A nanobody against an Avibacterium muconolactone isomerase domain-containing protein

The surface covered by this nanobody ran from a helix, through a hydrophobic loop, and onto strands bearing both positive and negative charges. It belonged to a muconolactone isomerase domain-containing protein from Avibacterium. All structures and binding effects here were predicted by computation, with no experimental measurements behind them.

The target sequence: MSYFKLTRRLPIFSDVSLVIIDRIAKSEAQAKAYQQTRWRKAGEILTVAPMPERGFAVLIRGELGGFGKTWLYAVTQTEREAQKIAHHTAKAFPFLGVEIMPLNDMRLNSYFLTNETEGDK

The starting nanobody: EVQLVESGGGLVQAGGSLRLSCAASGSTFRIIVMRWYRQAPGKQRELVASINSGGYTAYVDSVKGRFTISRDNAENTLYLQMNSLKPEDTAVYYCWDWRSGSTDADYWGQGTQVTVSS

Predicted complex (target, then binder):
């Protein structure tokens, strides 16, 4: 495993929250720098954990304050694993849409840390 | 671009029934979740019912057992069957969906008026 996910809690209802992936870093050093910046600037608590470089993303979709929102929920190595997560999530939360896409889908690029935070040149 | 068009609203007496429709147009999308919302005069818009791509449904407590959400995947049409209507169901009803495809965004309809008289 050589990518790193930064996860946080997302309150869904007054007494229910989900753990979502806020950002993906290509190095642990970048992930930890971003984690510290978010804590320092906004008091936000992020957890850093390894994740696969290749695989499938599970997205959840809904509406918040009149605006559509998308959250990255999970990344798996195989489509079958992603399908199991998507099925259980759709059943548990009927008010959310759930979609699977390959991790290399261009729509996921905004989740990856940029040059300013990754050191990518 | 993509449109949502509600229909089927009208005036009905308490205890009556209406069926709302919401037609989604476009050719390059997959609908991930669809919902009905309503907004009564002087009140905030509230969720009424939702159906997701897995076919799982949810309802606000005040409509459970009276309203049924459904969709026709072949026609990209969302329905709300409203039975045992009450004056407090009076509102403008809006459909909403989230789509994936060449556009990856949510859309709102313009609304249809439902008026329930006593």

Residues were numbered sequentially along each chain, not by an antibody scheme. The binder's CDR2 lay against target A90 and K91 and the loop from P94 to L96, while CDR1 and CDR3 met the strands around target R61 and E99. Each trial edited the incumbent, the best design so far, and was compared with it.

The first trial, F29S/A105E, changed residues in CDR1 and CDR3 that had no steady hold on the target. The variant was expected to be a weaker binder, and it yielded no reliable pose. The contacts offered no explanation, although F29 may have supported the shape of its own loop.

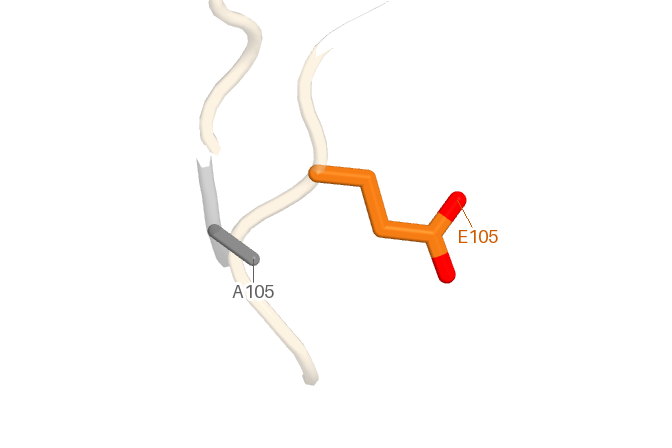
A105E, with no target residue near enough to draw; close-ups show old side chains in gray, new ones in orange and target residues in blue. Each close-up shows one of several predicted models, with close polar atoms joined by dashes; the text follows the consensus of the predictions, so the two can differ.

W96F/S100Q altered two CDR3 residues: the tryptophan rested against target G62 and E63, and the serine hydrogen-bonded to target E99 and R107. A much weaker binder was predicted, with no dependable placement. A smaller ring or a longer polar side chain could each have upset the fit.

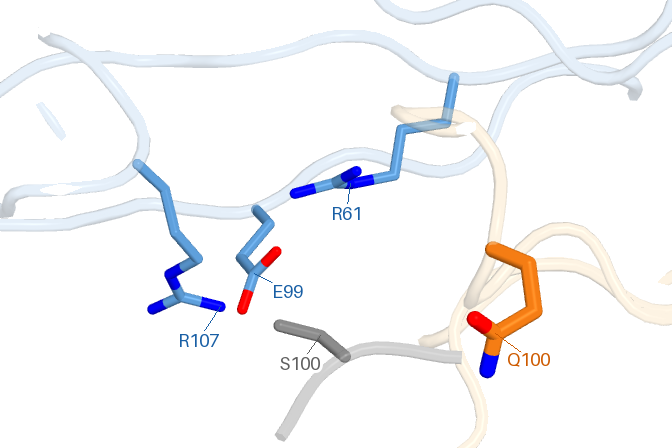
S100Q laid onto the earlier pose, with target R61, E99 and R107.

G101E replaced a CDR3 glycine that only grazed target R107. This design was expected to bind more weakly. Its position was uncertain, but the loop may have needed glycine's backbone freedom more than a charge complementary to the arginine.

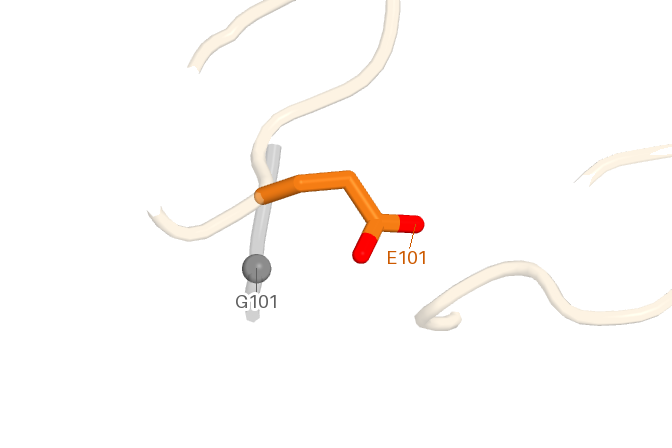
G101E laid onto the earlier pose, with no target residue near enough to draw.

W98Q exchanged the CDR3 tryptophan lying across target R61, G68, K69 and T70. The expectation was a far weaker binder. No convincing complex emerged, perhaps because a polar amide made poor cover for the backbone and the hydrocarbon portions of those side chains.

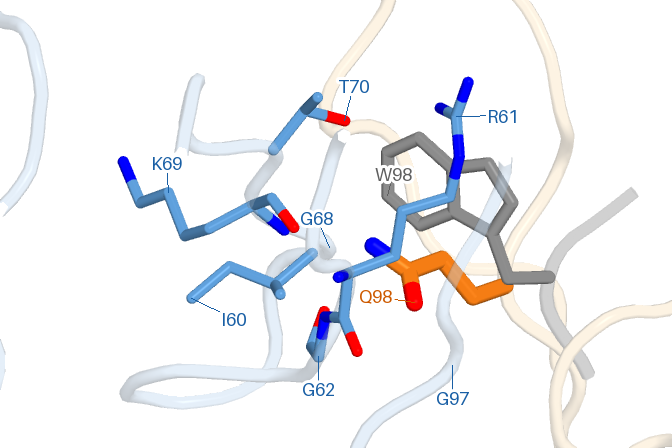
W98Q laid onto the earlier pose, with target residues including R61, G68, K69 and T70.

S53I/W98D changed that same tryptophan along with a CDR2 serine that brushed target V98. The pair was expected to make a much weaker binder, again without a trustworthy pose. Aspartate might have suited nearby target R61 and K69 by charge, but it removed nonpolar surface just as glutamine had. The isoleucine's share could not be separated.

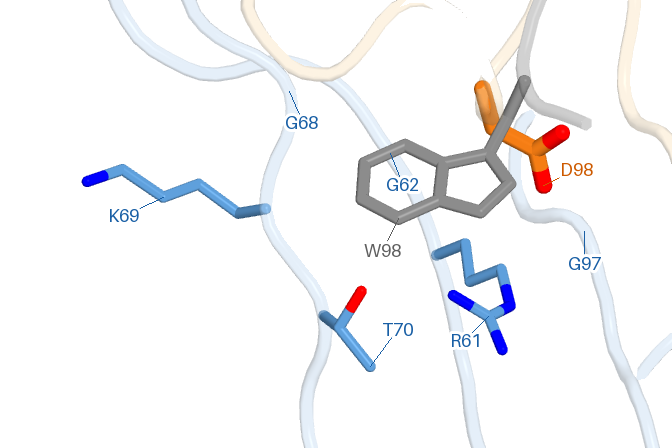
W98D laid onto the earlier pose, with target residues including R61, K69 and T70.

R30S shortened the CDR1 arginine that formed a salt bridge with target E99. Predicted binding became far weaker, and the binder could not be placed with confidence. Serine had neither the reach nor the charge for that bridge, which may have steadied the starting arrangement.

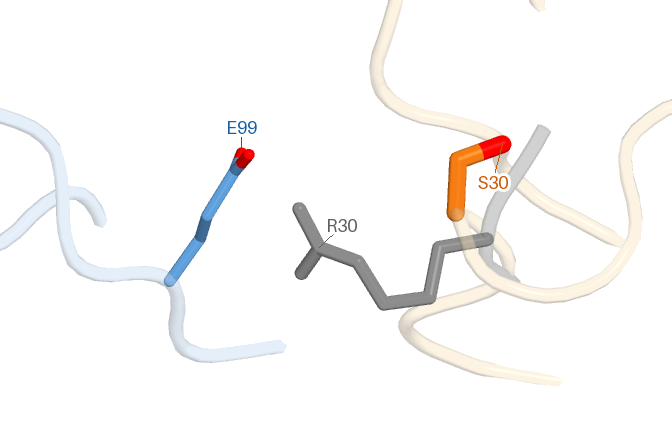
R30S, with target E99.

G54Y put a ring on a CDR2 glycine that had no lasting target contact. The result was expected to be a much stronger binder and became the incumbent. The tyrosine settled against A86, H87 and A90 on the target helix, and binder Y56 gained packing and a hydrogen bond with H87. Small alanines probably left room for a flat ring to cover the helix. The gain came despite binder R30 losing its salt bridge and framework W108 losing its contacts with target E63 and G66, so these were not essential in every design.

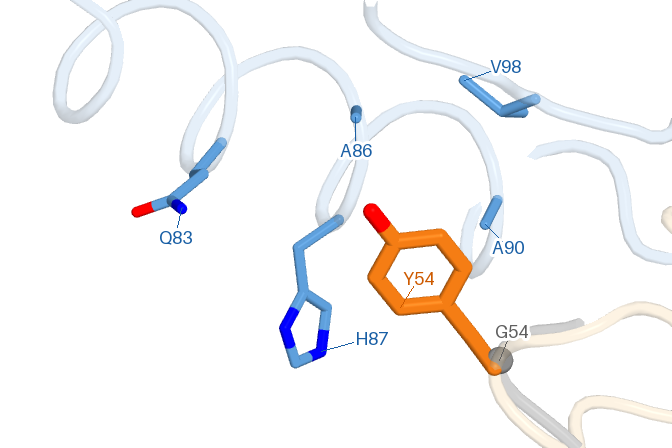
G54Y, with target Q83, A86, H87, A90 and V98.

With Y54 carried forward, S100H enlarged the serine bonded to target E99 and R107. The prediction was a weaker binder. Histidine leaned on E99 and still hydrogen-bonded to it, but the bond to R107 was gone. The compact hydroxyl apparently fitted between both partners better.

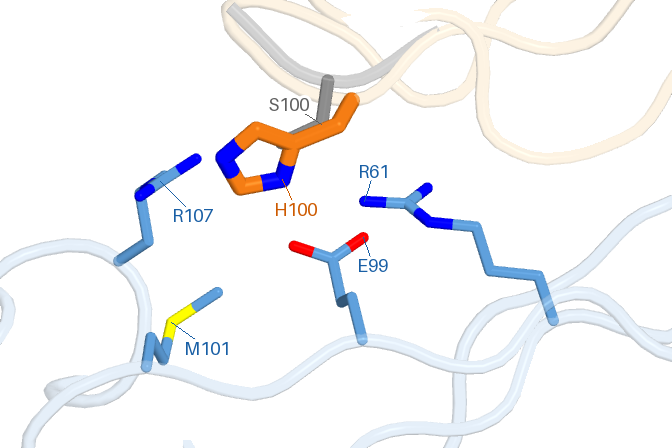
S100H, with target R61, E99, M101 and R107.

S50H/Y56K changed two CDR2 residues. The serine touched target F95, while the tyrosine bonded to target H87 and spread over H87, A90, K91 and P94. This variant was expected to be a far weaker binder and had no well-defined pose. Lysine removed a broad ring and brought positive charge near target K91, though histidine could also have crowded F95.

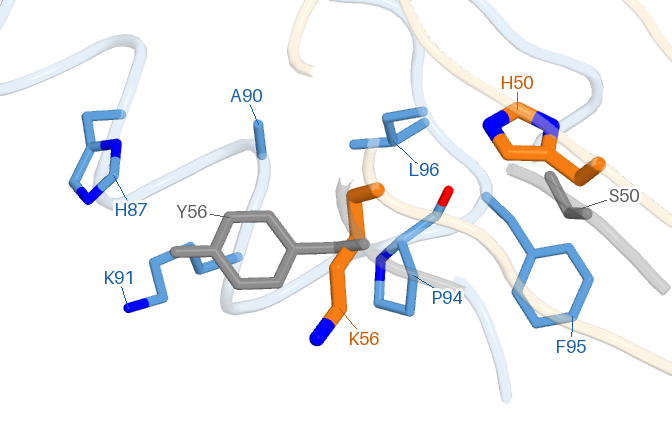
Y56K and S50H, with target residues including H87, K91, P94 and F95.

Y54K replaced the tyrosine covering target A86, H87 and A90. A much weaker binder was expected, and its placement was unreliable. Length alone evidently did not suffice, probably because a flexible, charged chain covered the helix less well than an aromatic face.

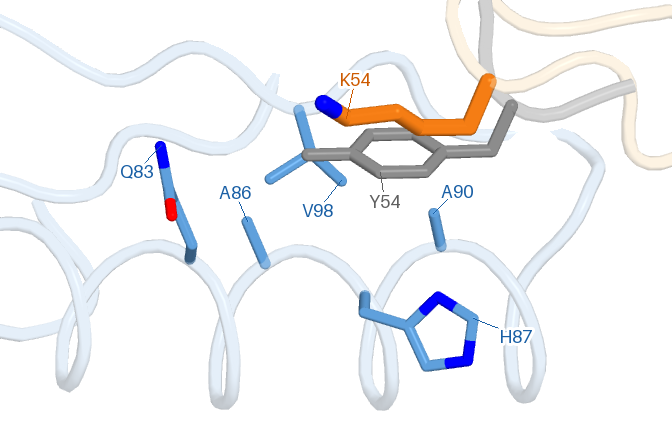
Y54K, with target Q83, A86, H87, A90 and V98.

I32G removed the CDR1 side chain nestled against target R61, G97 and V98. The design was predicted to be a far weaker binder. Glycine kept no steady contact, and binder W98 lost touch with target G68 and K69, although binder S100 now pressed against E99. The isoleucine had likely filled space over the strands and helped position CDR3.

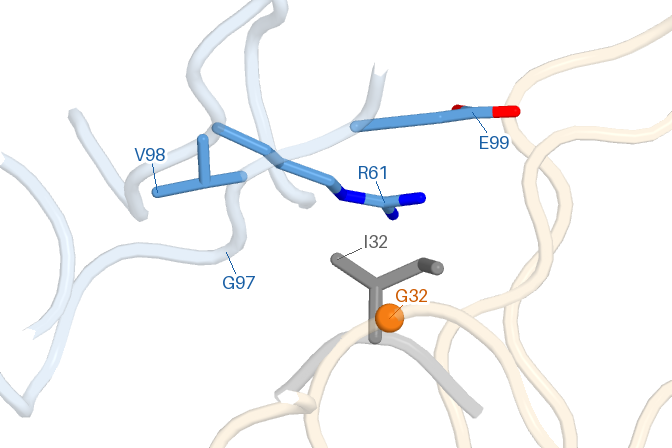
I32G, with target R61, G97, V98 and E99.

D104W replaced a CDR3 aspartate that formed a salt bridge with target R61 but sat near the like charge of target E99. It was expected to bind about as well as the incumbent, which stayed. Tryptophan met target L59, T70, M101 and R107 and hydrogen-bonded to E99. Binder R30 regained its salt bridge, while binder W98 traded target G68 and K69 for G97. New packing and relief from repulsion may have roughly balanced the losses.

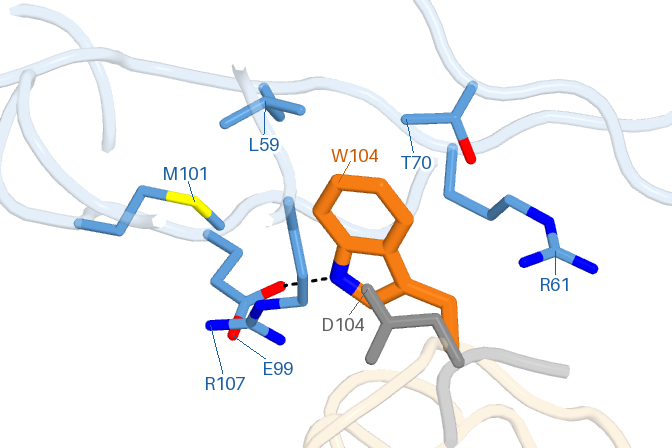
D104W, with target L59, R61, T70, E99, M101 and R107.

N52Y changed the CDR2 asparagine that hydrogen-bonded to the backbone of target A90, P94 and L96. The variant was expected to be a much weaker binder, and no credible pose was found. A bulky ring probably could not reproduce the small amide's close fit to that backbone.

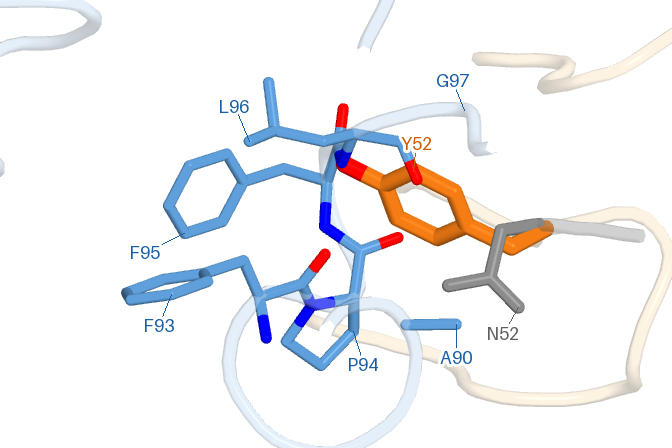
N52Y laid onto the earlier pose, with target residues including A90, P94 and L96.

S100A removed the hydroxyl from the serine bonded to target E99 and R107. Weaker binding was predicted. Alanine only skimmed target R61 and E99, and binder W98 lost contact with K69. Taken with the histidine result, this suggested that the position needed polarity as well as small size.

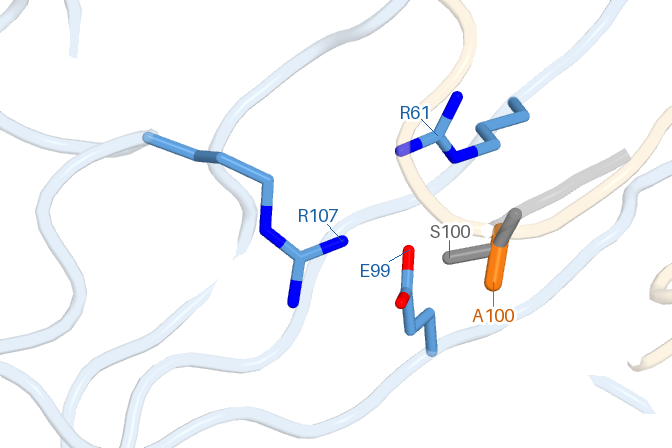
S100A, with target R61, E99 and R107.

N52S/Y56N shrank both the asparagine bonded to the target backbone and the tyrosine spanning target H87 to P94. Together they were expected to give a far weaker binder, with an uncertain pose. Serine may have fallen short of the backbone, and asparagine offered less surface than a ring, but neither edit was tested alone.

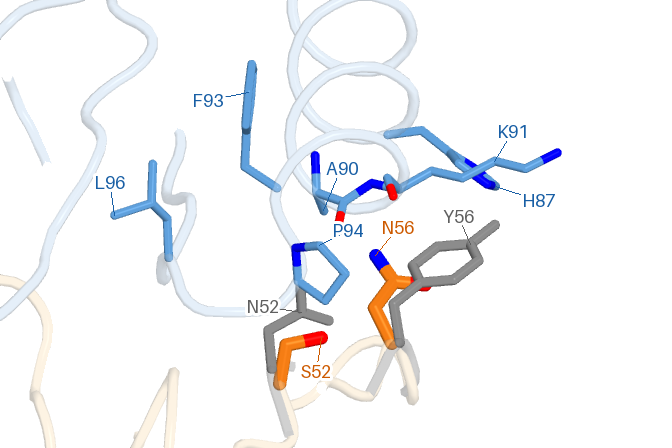
Y56N and N52S laid onto the earlier pose, with target residues including H87, A90, P94 and L96.

S50Y/D104F put rings in place of the serine touching target F95 and the aspartate paired with target R61. The expected outcome was a much weaker binder. Tyrosine met target P94 and F95, but phenylalanine lay at G66, binder W98 reached target E63 and F67, and binder S100 lost its bond to E99. Since tryptophan had been tolerated at 104, crowding at 50 was a plausible, unproven cause of the shift.

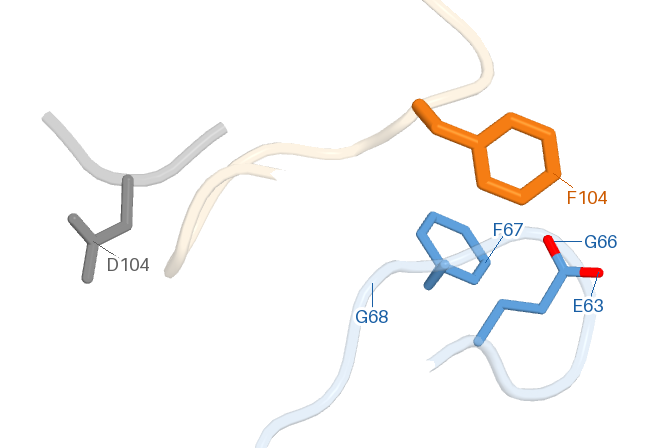
D104F, with the old binder laid onto the new pose and target E63, G66, F67 and G68.

S53N/W98I changed the serine grazing target V98 and the tryptophan now resting on target R61, G68 and K69. This design was expected to be a stronger binder and became the incumbent. Asparagine hydrogen-bonded to the backbone of target V98, and isoleucine fitted against R61 and G62. The backbone of binder R99 gained a bond to target R61 and binder D104 one to T70, while binder V33 lost contact with G97. Unlike glutamine or aspartate, isoleucine kept position 98 nonpolar, and its smaller size may have let CDR3 approach more closely. Neither edit could be credited alone.

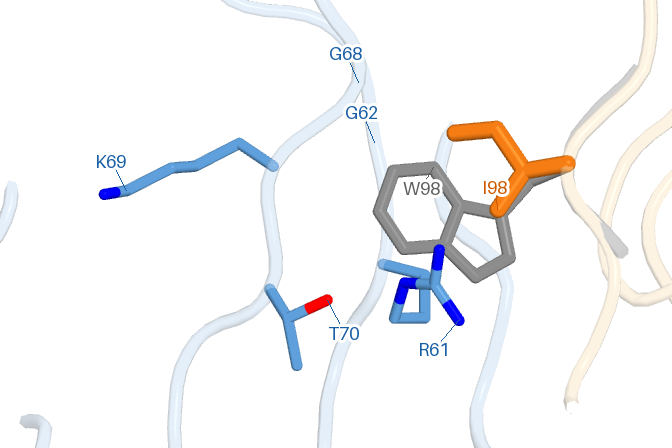
W98I, with target R61, G62, G68, K69 and T70.

The best design overall carried S53N/G54Y/W98I. It was expected to be a much stronger binder than the start, though its interface was modelled with only moderate confidence.

Its sequence: EVQLVESGGGLVQAGGSLRLSCAASGSTFRIIVMRWYRQAPGKQRELVASINNYGYTAYVDSVKGRFTISRDNAENTLYLQMNSLKPEDTAVYYCWDIRSGSTDADYWGQGTQVTVSS

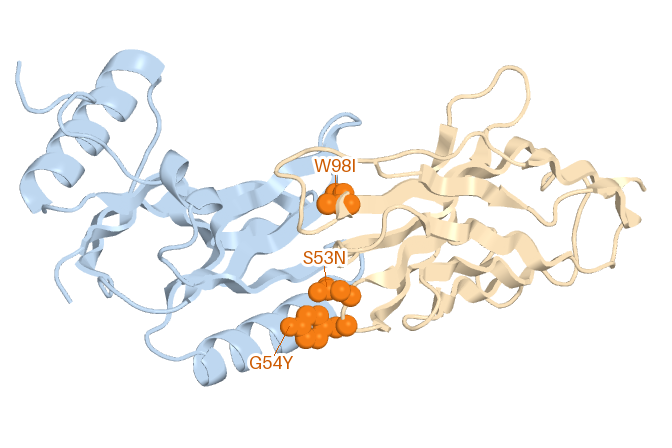
The final complex, with the target in pale blue, the binder in pale orange and side chains differing from the start as orange spheres.

For this target, the predictions favored aromatic cover of the helix, most clearly from binder Y54, with Y56 alongside. They favored an amide at binder 52 to bond with the target backbone, and perhaps another at 53. Over the strands, they preferred hydrophobic side chains at binder 32 and 98, a small hydroxyl at 100 and glycine at 101. Position 104 tolerated aspartate or tryptophan, and R30 mattered at least in the starting design. The predictions argued against lysine at 54, a ring at 52, removing the side chain at 32 and polar residues at 98, and, less certainly, against bulk at 50 or losing the ring at 56.